# Tuning a minibinder against a dioxygenase subunit

The target was the small subunit of 2-halobenzoate 1,2-dioxygenase. Its binding site centred on a strand, flanked by loops and a short stretch of helix.

Target sequence: MTSLESSYLDVVAFIFREARLLDDRSWDEWLECYDPEAVFWMPCWDDADTLVDDPRKHVSLIYYSDRMGLEDRVFRLRSERSGASTPEPRTTHNIANVEILERTERQIEARFNWHTMNYRYKLLDHYFGTSFYTLKVSSSGLSILNKKVVLKNDLIHQVIDVYHV

Starting minibinder, 75 residues: RVFLHIEIDPDDDGIYSLHTSLIYKDDDGNYVDDDFTIKVRSSSKRKYNFKSVDQDFDNLDDAEEEIELVRRRLR

Folding the sequences together gives this model.
Amino acid sequence: MTSLESSYLDVVAFIFREARLLDDRSWDEWLECYDPEAVFWMPCWDDADTLVDDPRKHVSLIYYSDRMGLEDRVFRLRSERSGASTPEPRTTHNIANVEILERTERQIEARFNWHTMNYRYKLLDHYFGTSFYTLKVSSSGLSILNKKVVLKNDLIHQVIDVYHV
Amino acid sequence: RVFLHIEIDPDDDGIYSLHTSLIYKDDDGNYVDDDFTIKVRSSSKRKYNFKSVDQDFDNLDDAEEEIELVRRRLR
């Protein structure tokens, strides 16, 4: 297997694993998918149906400048579980159409389509879109340096969390 | 570092409540959680299309600028 074919398979396996870790609520392993300096960004769509392109000039649904934001979110998720009779959400992340956009010895840029089914309180919700990853390549494998989540059903009637996307 | 969380709720026709939380470390090293609500009256018929904002910033001034951007987006 050539290094190019191996790169693609490694990227697909990584993306599938990250999604599984969210579905399994394996928060510590999920966080380890991210470089400590990883940026996580979910931009809003504006009034003219144009995606926001600057997280500091326009509104974003989520923007964390490094992994500490994700760590804080996971901590809050774990704290919410201490509430009596609060059901856990059940999710499946369906990943399709993975493409490598660019690669160097140090980084891989990839995109993929995703669809998350979320079941909680006997209600089924759907979230879908396209995500763009910058992956760091190191001797220990792949990790996320940048995750951009383009949510396409942006009529949002409830708070969006990391496990929906 | 400052963490900003806003949850947006429609109250009355054209009025939104922004339930805002700012979490940061003060000069003494203690964590502060400032919670407050801002009311925004929309002057247009457009509907908001997001429920929450979650972001971090280097300082409080930047977080307060983001709060203003959210207010403007809803007006």
């Amino acid at each position: 297997m050539t290094s190019l074919e191996s790169s693609y398979l490694d990227v697909v396996a990584f993306i599938f694993r990250e999604a599984r870790l969210l579905d399994d609520r394996s928060w510590d392993e999920w966080l380890e998918c991210y470089d400590p300096e990883a940026v996580f960004w979910m931009p809003c769509w504006d009034d003219a149906d144009t995606l926001v392109d600057d997280p500091r000039k326009h509104v974003s649904l989520i923007y964390y400048s490094d992994r500490m934001g994700l760590e804080d979110r996971v901590f809050r998720l774990r704290s919410e579980r201490s509430g009596a009779s609060t059901p856990e959400p059940r999710t499946t992340h369906n990943i399709a159409n993975v493409e490598i956009l660019e690669r160097t010895e140090r980084q891989i840029e990839a995109r993929f389509n995703w669809h998350t089914m979320n079941y909680r309180y006997k209600l089924l919700d759907h979230y879908f879109g396209t995500s763009f990853y910058t992956l760091k390549v190191s001797s220990s494998g792949l990790s996320i340096l940048n995750k951009k989540v383009v949510l396409k059903n942006d009529l949002i009637h409830q708070v969006i969390d990391v496990y929906h996307v | 570092r400052v963490f900003l969380h806003i949850e947006i709720d429609p109250d009355d026709d054209g009025i939104y409540s922004l339930h805002t939380s700012l979490i940061y470390k003060d000069d003494d090293g203690n964590y502060v959680d400032d919670d407050f609500t801002i009311k925004v009256r929309s002057s247009s018929k457009r509907k908001y299309n997001f429920k929450s904002v979650d972001q971090d910033f280097d300082n409080l001034d930047d977080a307060e600028e983001e709060i203003e951007l959210v207010r403007r987006r809803l007006r």

Every structure and outcome here came from a model's prediction, not from an experiment. Each mutant was built on the best design so far, and substitutions always refer to the binder.

## 1. D56R + V70R

Binder Asp56, on strand 4, paired backbones with target Tyr63, hydrogen-bonded to Ser65 and formed a salt bridge with target Arg56. Val70, on the binder's helix, rested against target Val59. The pair made the predicted interaction far weaker. No reliable pose emerged, and the damage could not be assigned to either substitution.

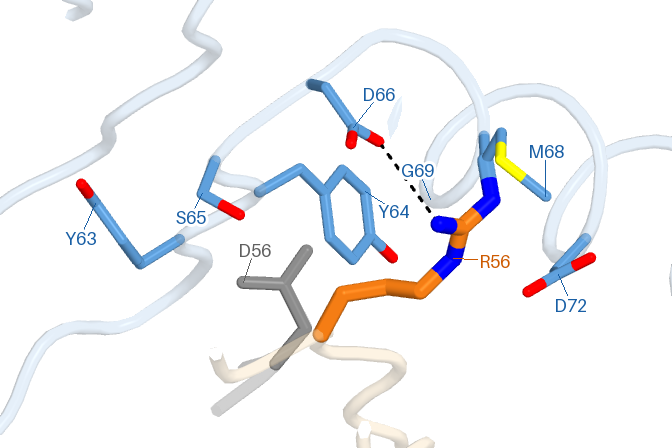
D56R near target Tyr63, Ser65 and Asp66, with the old side chain gray, the new one orange and target residues blue. Only one of the repeated predictions is pictured each time, with dashes for its possible hydrogen bonds; some don't hold up in repeat predictions, and the text doesn't count them.

## 2. R1Y + V70L

Binder Arg1 formed a salt bridge with target Asp66 and leaned on Met68, while binder Val70 touched target Val59. This mutant was predicted to bind worse. Leucine kept the valine contact, and tyrosine hydrogen-bonded to target Ser65 and Asp66. Losing the positive charge may have hurt, though contacts with target Arg56 also disappeared.

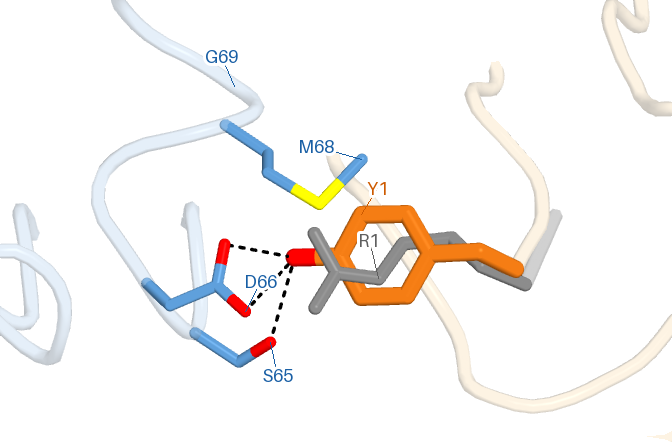
R1Y beside target Ser65, Asp66 and Met68.

## 3. R1H + K51Y

Binder Arg1 paired with target Asp66, and the binder's loop residue Lys51 lay against target Gln158 and Val159. With both replaced, the modelled complex seemed more loosely bound. Histidine only grazed the target, while tyrosine shifted to target Ile156 and His157. Either change could have contributed.

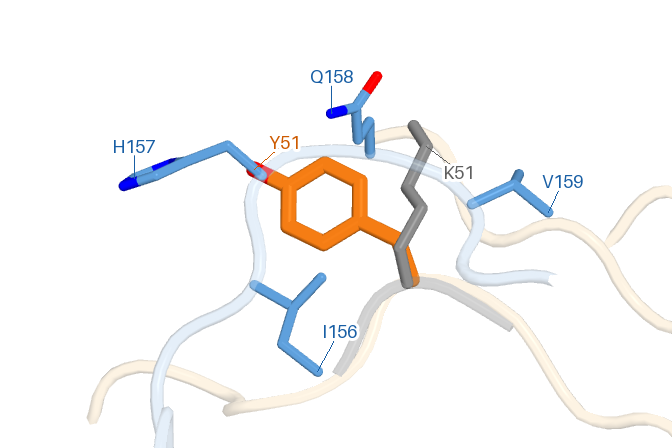
K51Y with target Ile156, His157, Gln158 and Val159.

## 4. D56L

Leucine replaced binder Asp56, the partner of target Arg56, Tyr63 and Ser65. The substitution was expected to weaken binding greatly, and the binder could not be placed with confidence. Leucine is similar in size to aspartate, but its side chain cannot form hydrogen bonds, which probably mattered in this polar spot.

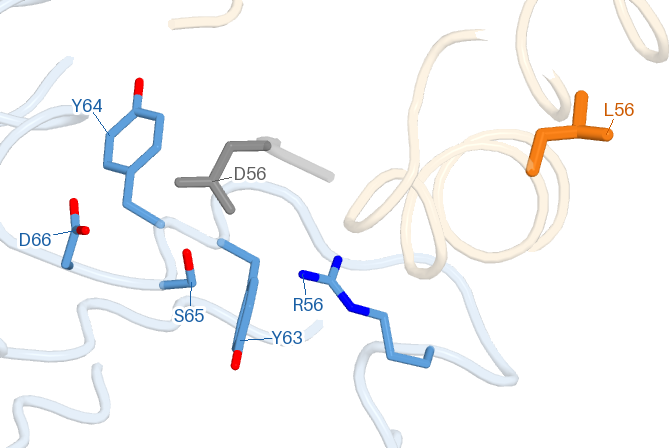
D56L laid onto the earlier design's pose, near target Arg56, Tyr63 and Ser65.

## 5. F3V + D54P

Binder Phe3, on strand 1, brushed target Met68 and Gly69. Binder Asp54, on strand 4, made backbone hydrogen bonds with target Leu61 and Tyr63. The variant was a far weaker binder in the prediction, with no dependable pose. Proline lacks a backbone amide hydrogen and plausibly disrupted strand pairing, although F3V may have shared the blame.

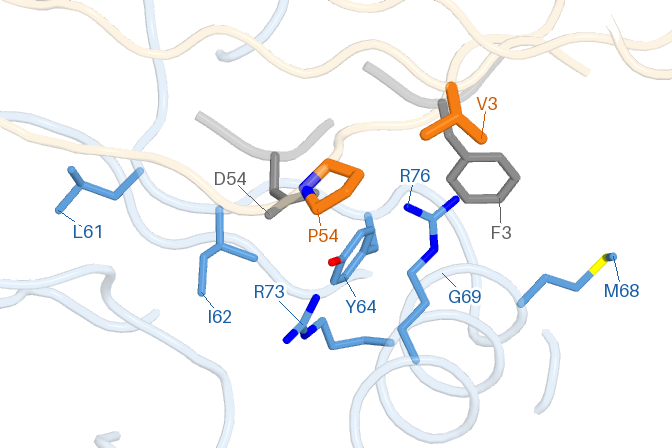
F3V + D54P near target Leu61, Tyr64 and Met68.

## 6. S52L

Binder Ser52, on strand 4, sat against target Val159. Leucine there made the computed interaction weaker. It kept that contact, but the binder's helix lost contacts with target Lys57 and Val59, suggesting that the extra bulk nudged the binder out of position.

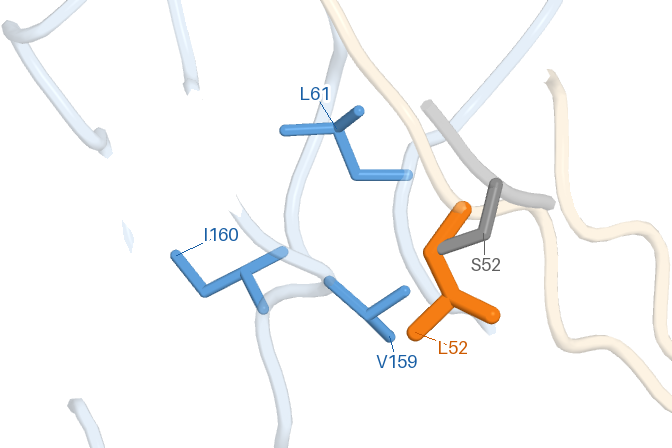
S52L with target Leu61, Val159 and Ile160.

## 7. K51W + F57D

Binder Lys51 touched target Gln158 and Val159, and Phe57, on the binder's strand 4, lay against target Arg56. Versus the best design so far, this mutant was predicted to bind far worse. Its pose was too uncertain for contacts to explain why.

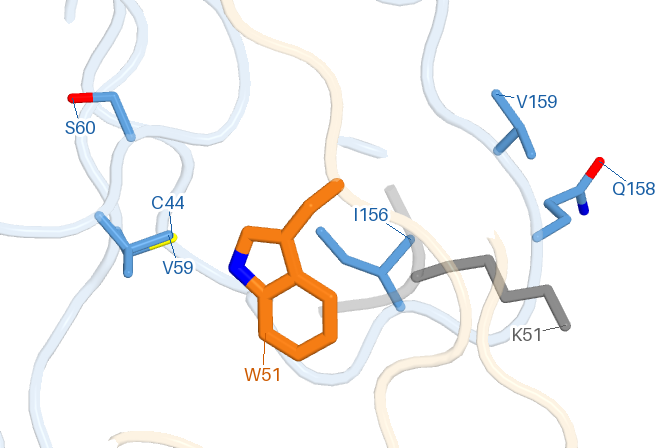
K51W laid onto the earlier design's pose, near target Ile156, Gln158 and Val159.

## 8. R1H + D54Y

Binder Arg1 paired with target Asp66, while binder Asp54 supplemented its backbone pairing with a hydrogen bond to target Tyr64. With these substitutions, the modelled complex seemed about as tightly bound, and neither was kept. Tyrosine preserved the backbone pairing and reached target Ile62, Arg73 and Val159, perhaps offsetting the salt bridge that histidine gave up.

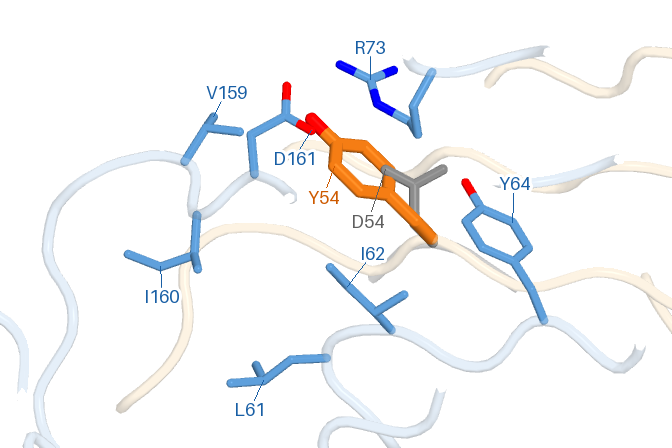
D54Y among target Ile62, Tyr64, Arg73 and Val159.

## 9. D56R

Binder Asp56, which bonded to target Ser65 and Arg56, became arginine, this time alone. The substitution was expected to weaken binding. Arginine kept the backbone pairing with target Tyr63 and lay along Tyr64, Met68 and Gly69, but lost the bonds to target Ser65 and Arg56. As with leucine, aspartate's polar contacts seemed hard to replace. The steeper fall in mutant 1 suggested that V70R had added harm there.

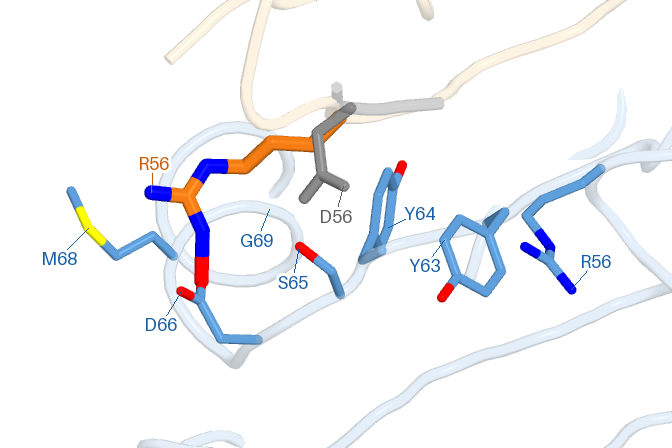
D56R with target Arg56, Tyr64, Ser65 and Met68.

## 10. R1K

Binder Arg1, which touched target Asp66 and Met68, became lysine. Set against the best design so far, this variant was a stronger predicted binder, and R1K was carried forward. Lysine kept the salt bridge and added a hydrogen bond to target Ser65, while binder Phe3 settled against target Tyr64. The smaller charged group apparently fitted better, even though binder Asp56 lost its salt bridge with target Arg56.

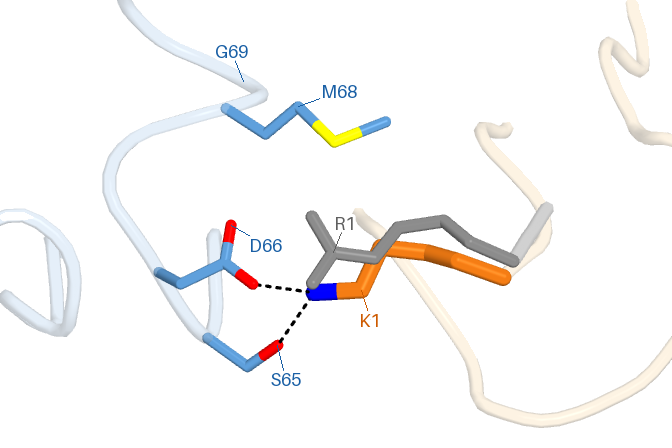
R1K beside target Ser65, Asp66 and Met68.

## 11. K51L + D56W

Binder Lys51 now touched target Ile156, Gln158 and Val159, and binder Asp56 still held target Tyr63 and Ser65. Replacing both made the predicted interaction far weaker. No trustworthy pose resulted. That fitted the earlier losses at position 56, although K51L's share was unknown.

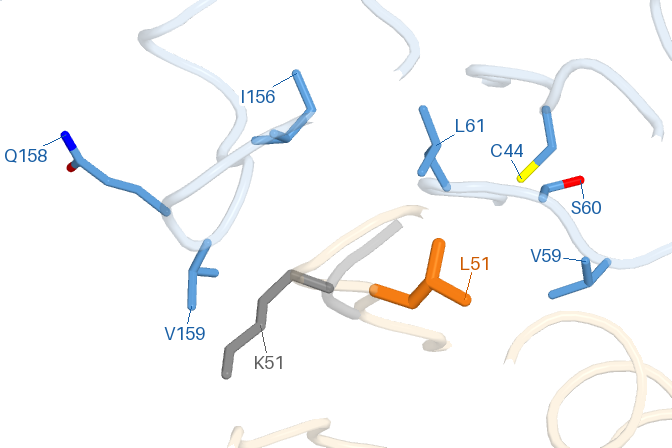
K51L near target Ile156, Gln158 and Val159.

## 12. Q55V + L69Q

Binder Gln55, on strand 4, hydrogen-bonded to the backbone of target Ser60 and rested on Tyr63. Leu69, on the binder's helix, touched target His58 and Val59. The mutant was predicted to bind about equally well and was not kept. Valine retained the tyrosine contact, while the new glutamine only skimmed the target, so the lost contacts appeared dispensable.

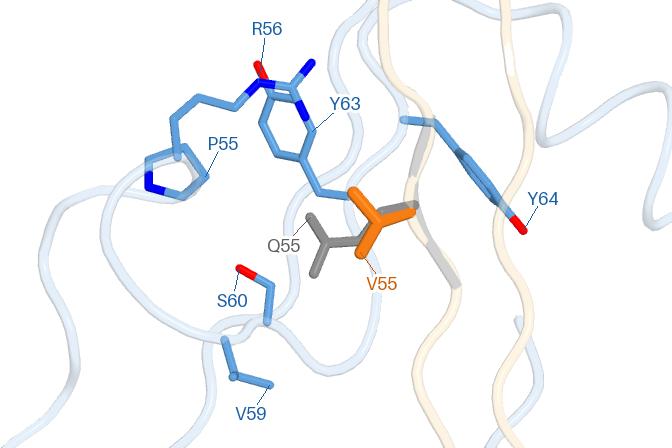
Q55V with target Ser60 and Tyr63.

## 13. Y48Q

Tyr48, in a binder loop, scarcely reached target Leu155. With Y48Q, the modelled complex seemed about as tightly bound, and tyrosine stayed. Glutamine made similarly faint contact, suggesting that this position contributed little.

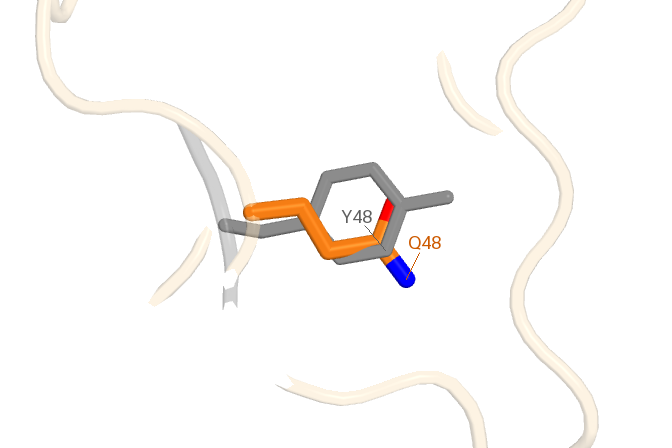
Y48Q, with no target residue close enough to draw.

## 14. Y31F + L69A

Binder Tyr31, on strand 3, had no lasting target contact, whereas binder Leu69 touched target His58 and Val59. The pair was expected to leave binding roughly as it was, and was set aside. Alanine hardly reached the valine, another hint that a large side chain at position 69 was optional.

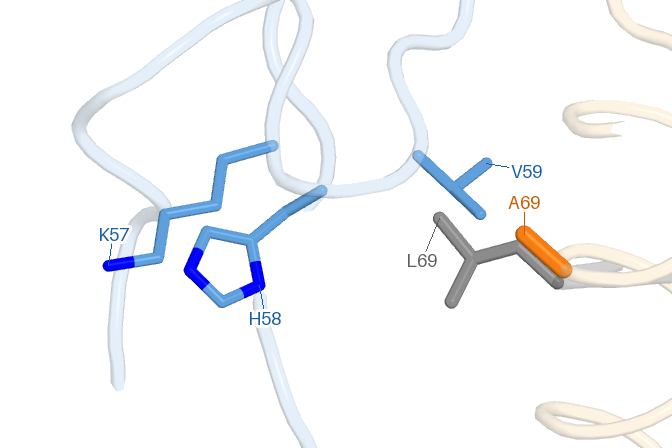
L69A near target Lys57, His58 and Val59.

## 15. K1R + Q55T

Binder Lys1 held target Ser65 and Asp66, and binder Gln55 contacted target Ser60 and Tyr63. This variant was a weaker predicted binder. Arginine kept the salt bridge and threonine the tyrosine contact, but both hydrogen bonds to the serines vanished. Undoing R1K was a likely cause, though threonine's effect was not isolated.

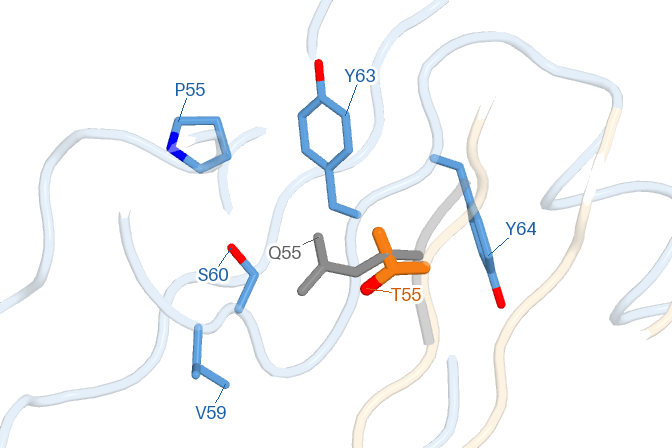
Q55T with target Ser60 and Tyr63.

## 16. Q55V + E66M

Binder Gln55 contacted target Ser60 and Tyr63, while Glu66, on the binder's helix, only brushed target His58, Val59 and Ser60. Together the substitutions made the predicted interaction stronger, and both were kept. Valine rested on target Tyr63, methionine met target Val59, and binder Asp56 and Phe57 regained contact with target Arg56. Since mutant 12 also carried Q55V without a gain, methionine's nonpolar contact was a plausible contributor, but E66M was never tried alone.

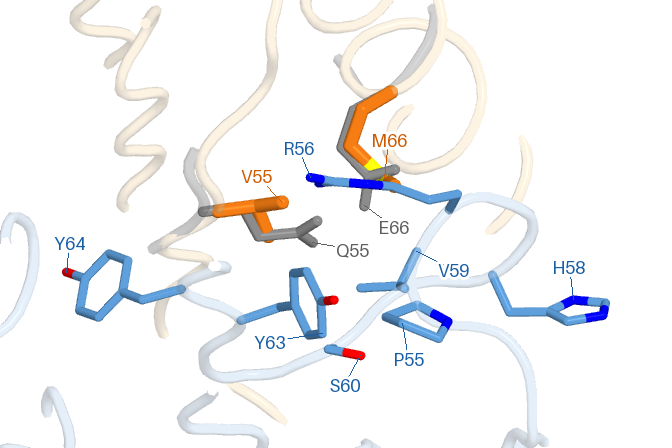
Q55V + E66M among target Arg56, Val59, Ser60 and Tyr63.

## What this target wants

The best design overall carried R1K + Q55V + E66M. It had a confidently modelled interface and was predicted to bind far better than the start.

Final sequence: KVFLHIEIDPDDDGIYSLHTSLIYKDDDGNYVDDDFTIKVRSSSKRKYNFKSVDVDFDNLDDAEEMIELVRRRLR

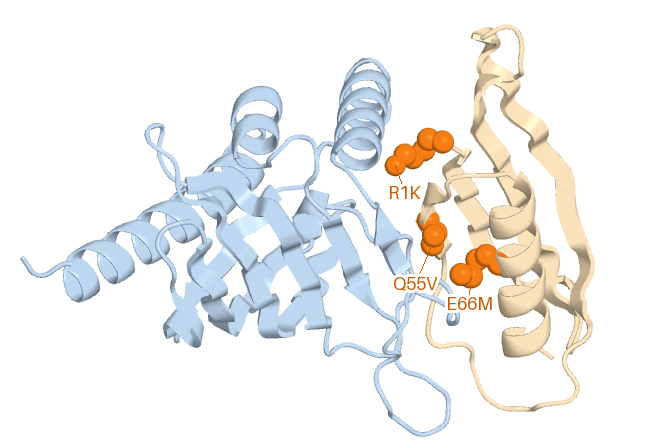
The final complex, with the target pale blue, the binder pale orange and the side chains changed by R1K + Q55V + E66M as orange spheres.

The predictions favored a binder strand whose positions 54 and 56 paired backbones with target Leu61 and Tyr63. Aspartate was preferred at 56, probably for its hydrogen bonds to target Ser65. At binder position 1, lysine did best, reaching both target Ser65 and Asp66. Nonpolar valine at 55 and methionine at 66 were favored as a pair, against target Tyr63 and Val59. Binder Phe50 also covered target Val59, and binder Arg46 and Arg73 formed salt bridges with target Asp47, but these three were never varied.

Binder positions 31, 48 and 69 tolerated the substitutions tried. The predictions disfavored replacing Asp56 or putting leucine at 52. Proline at 54, arginine at 70, aspartate at 57 and bulky uncharged residues at 51 also looked worth avoiding, although each appeared only alongside another substitution.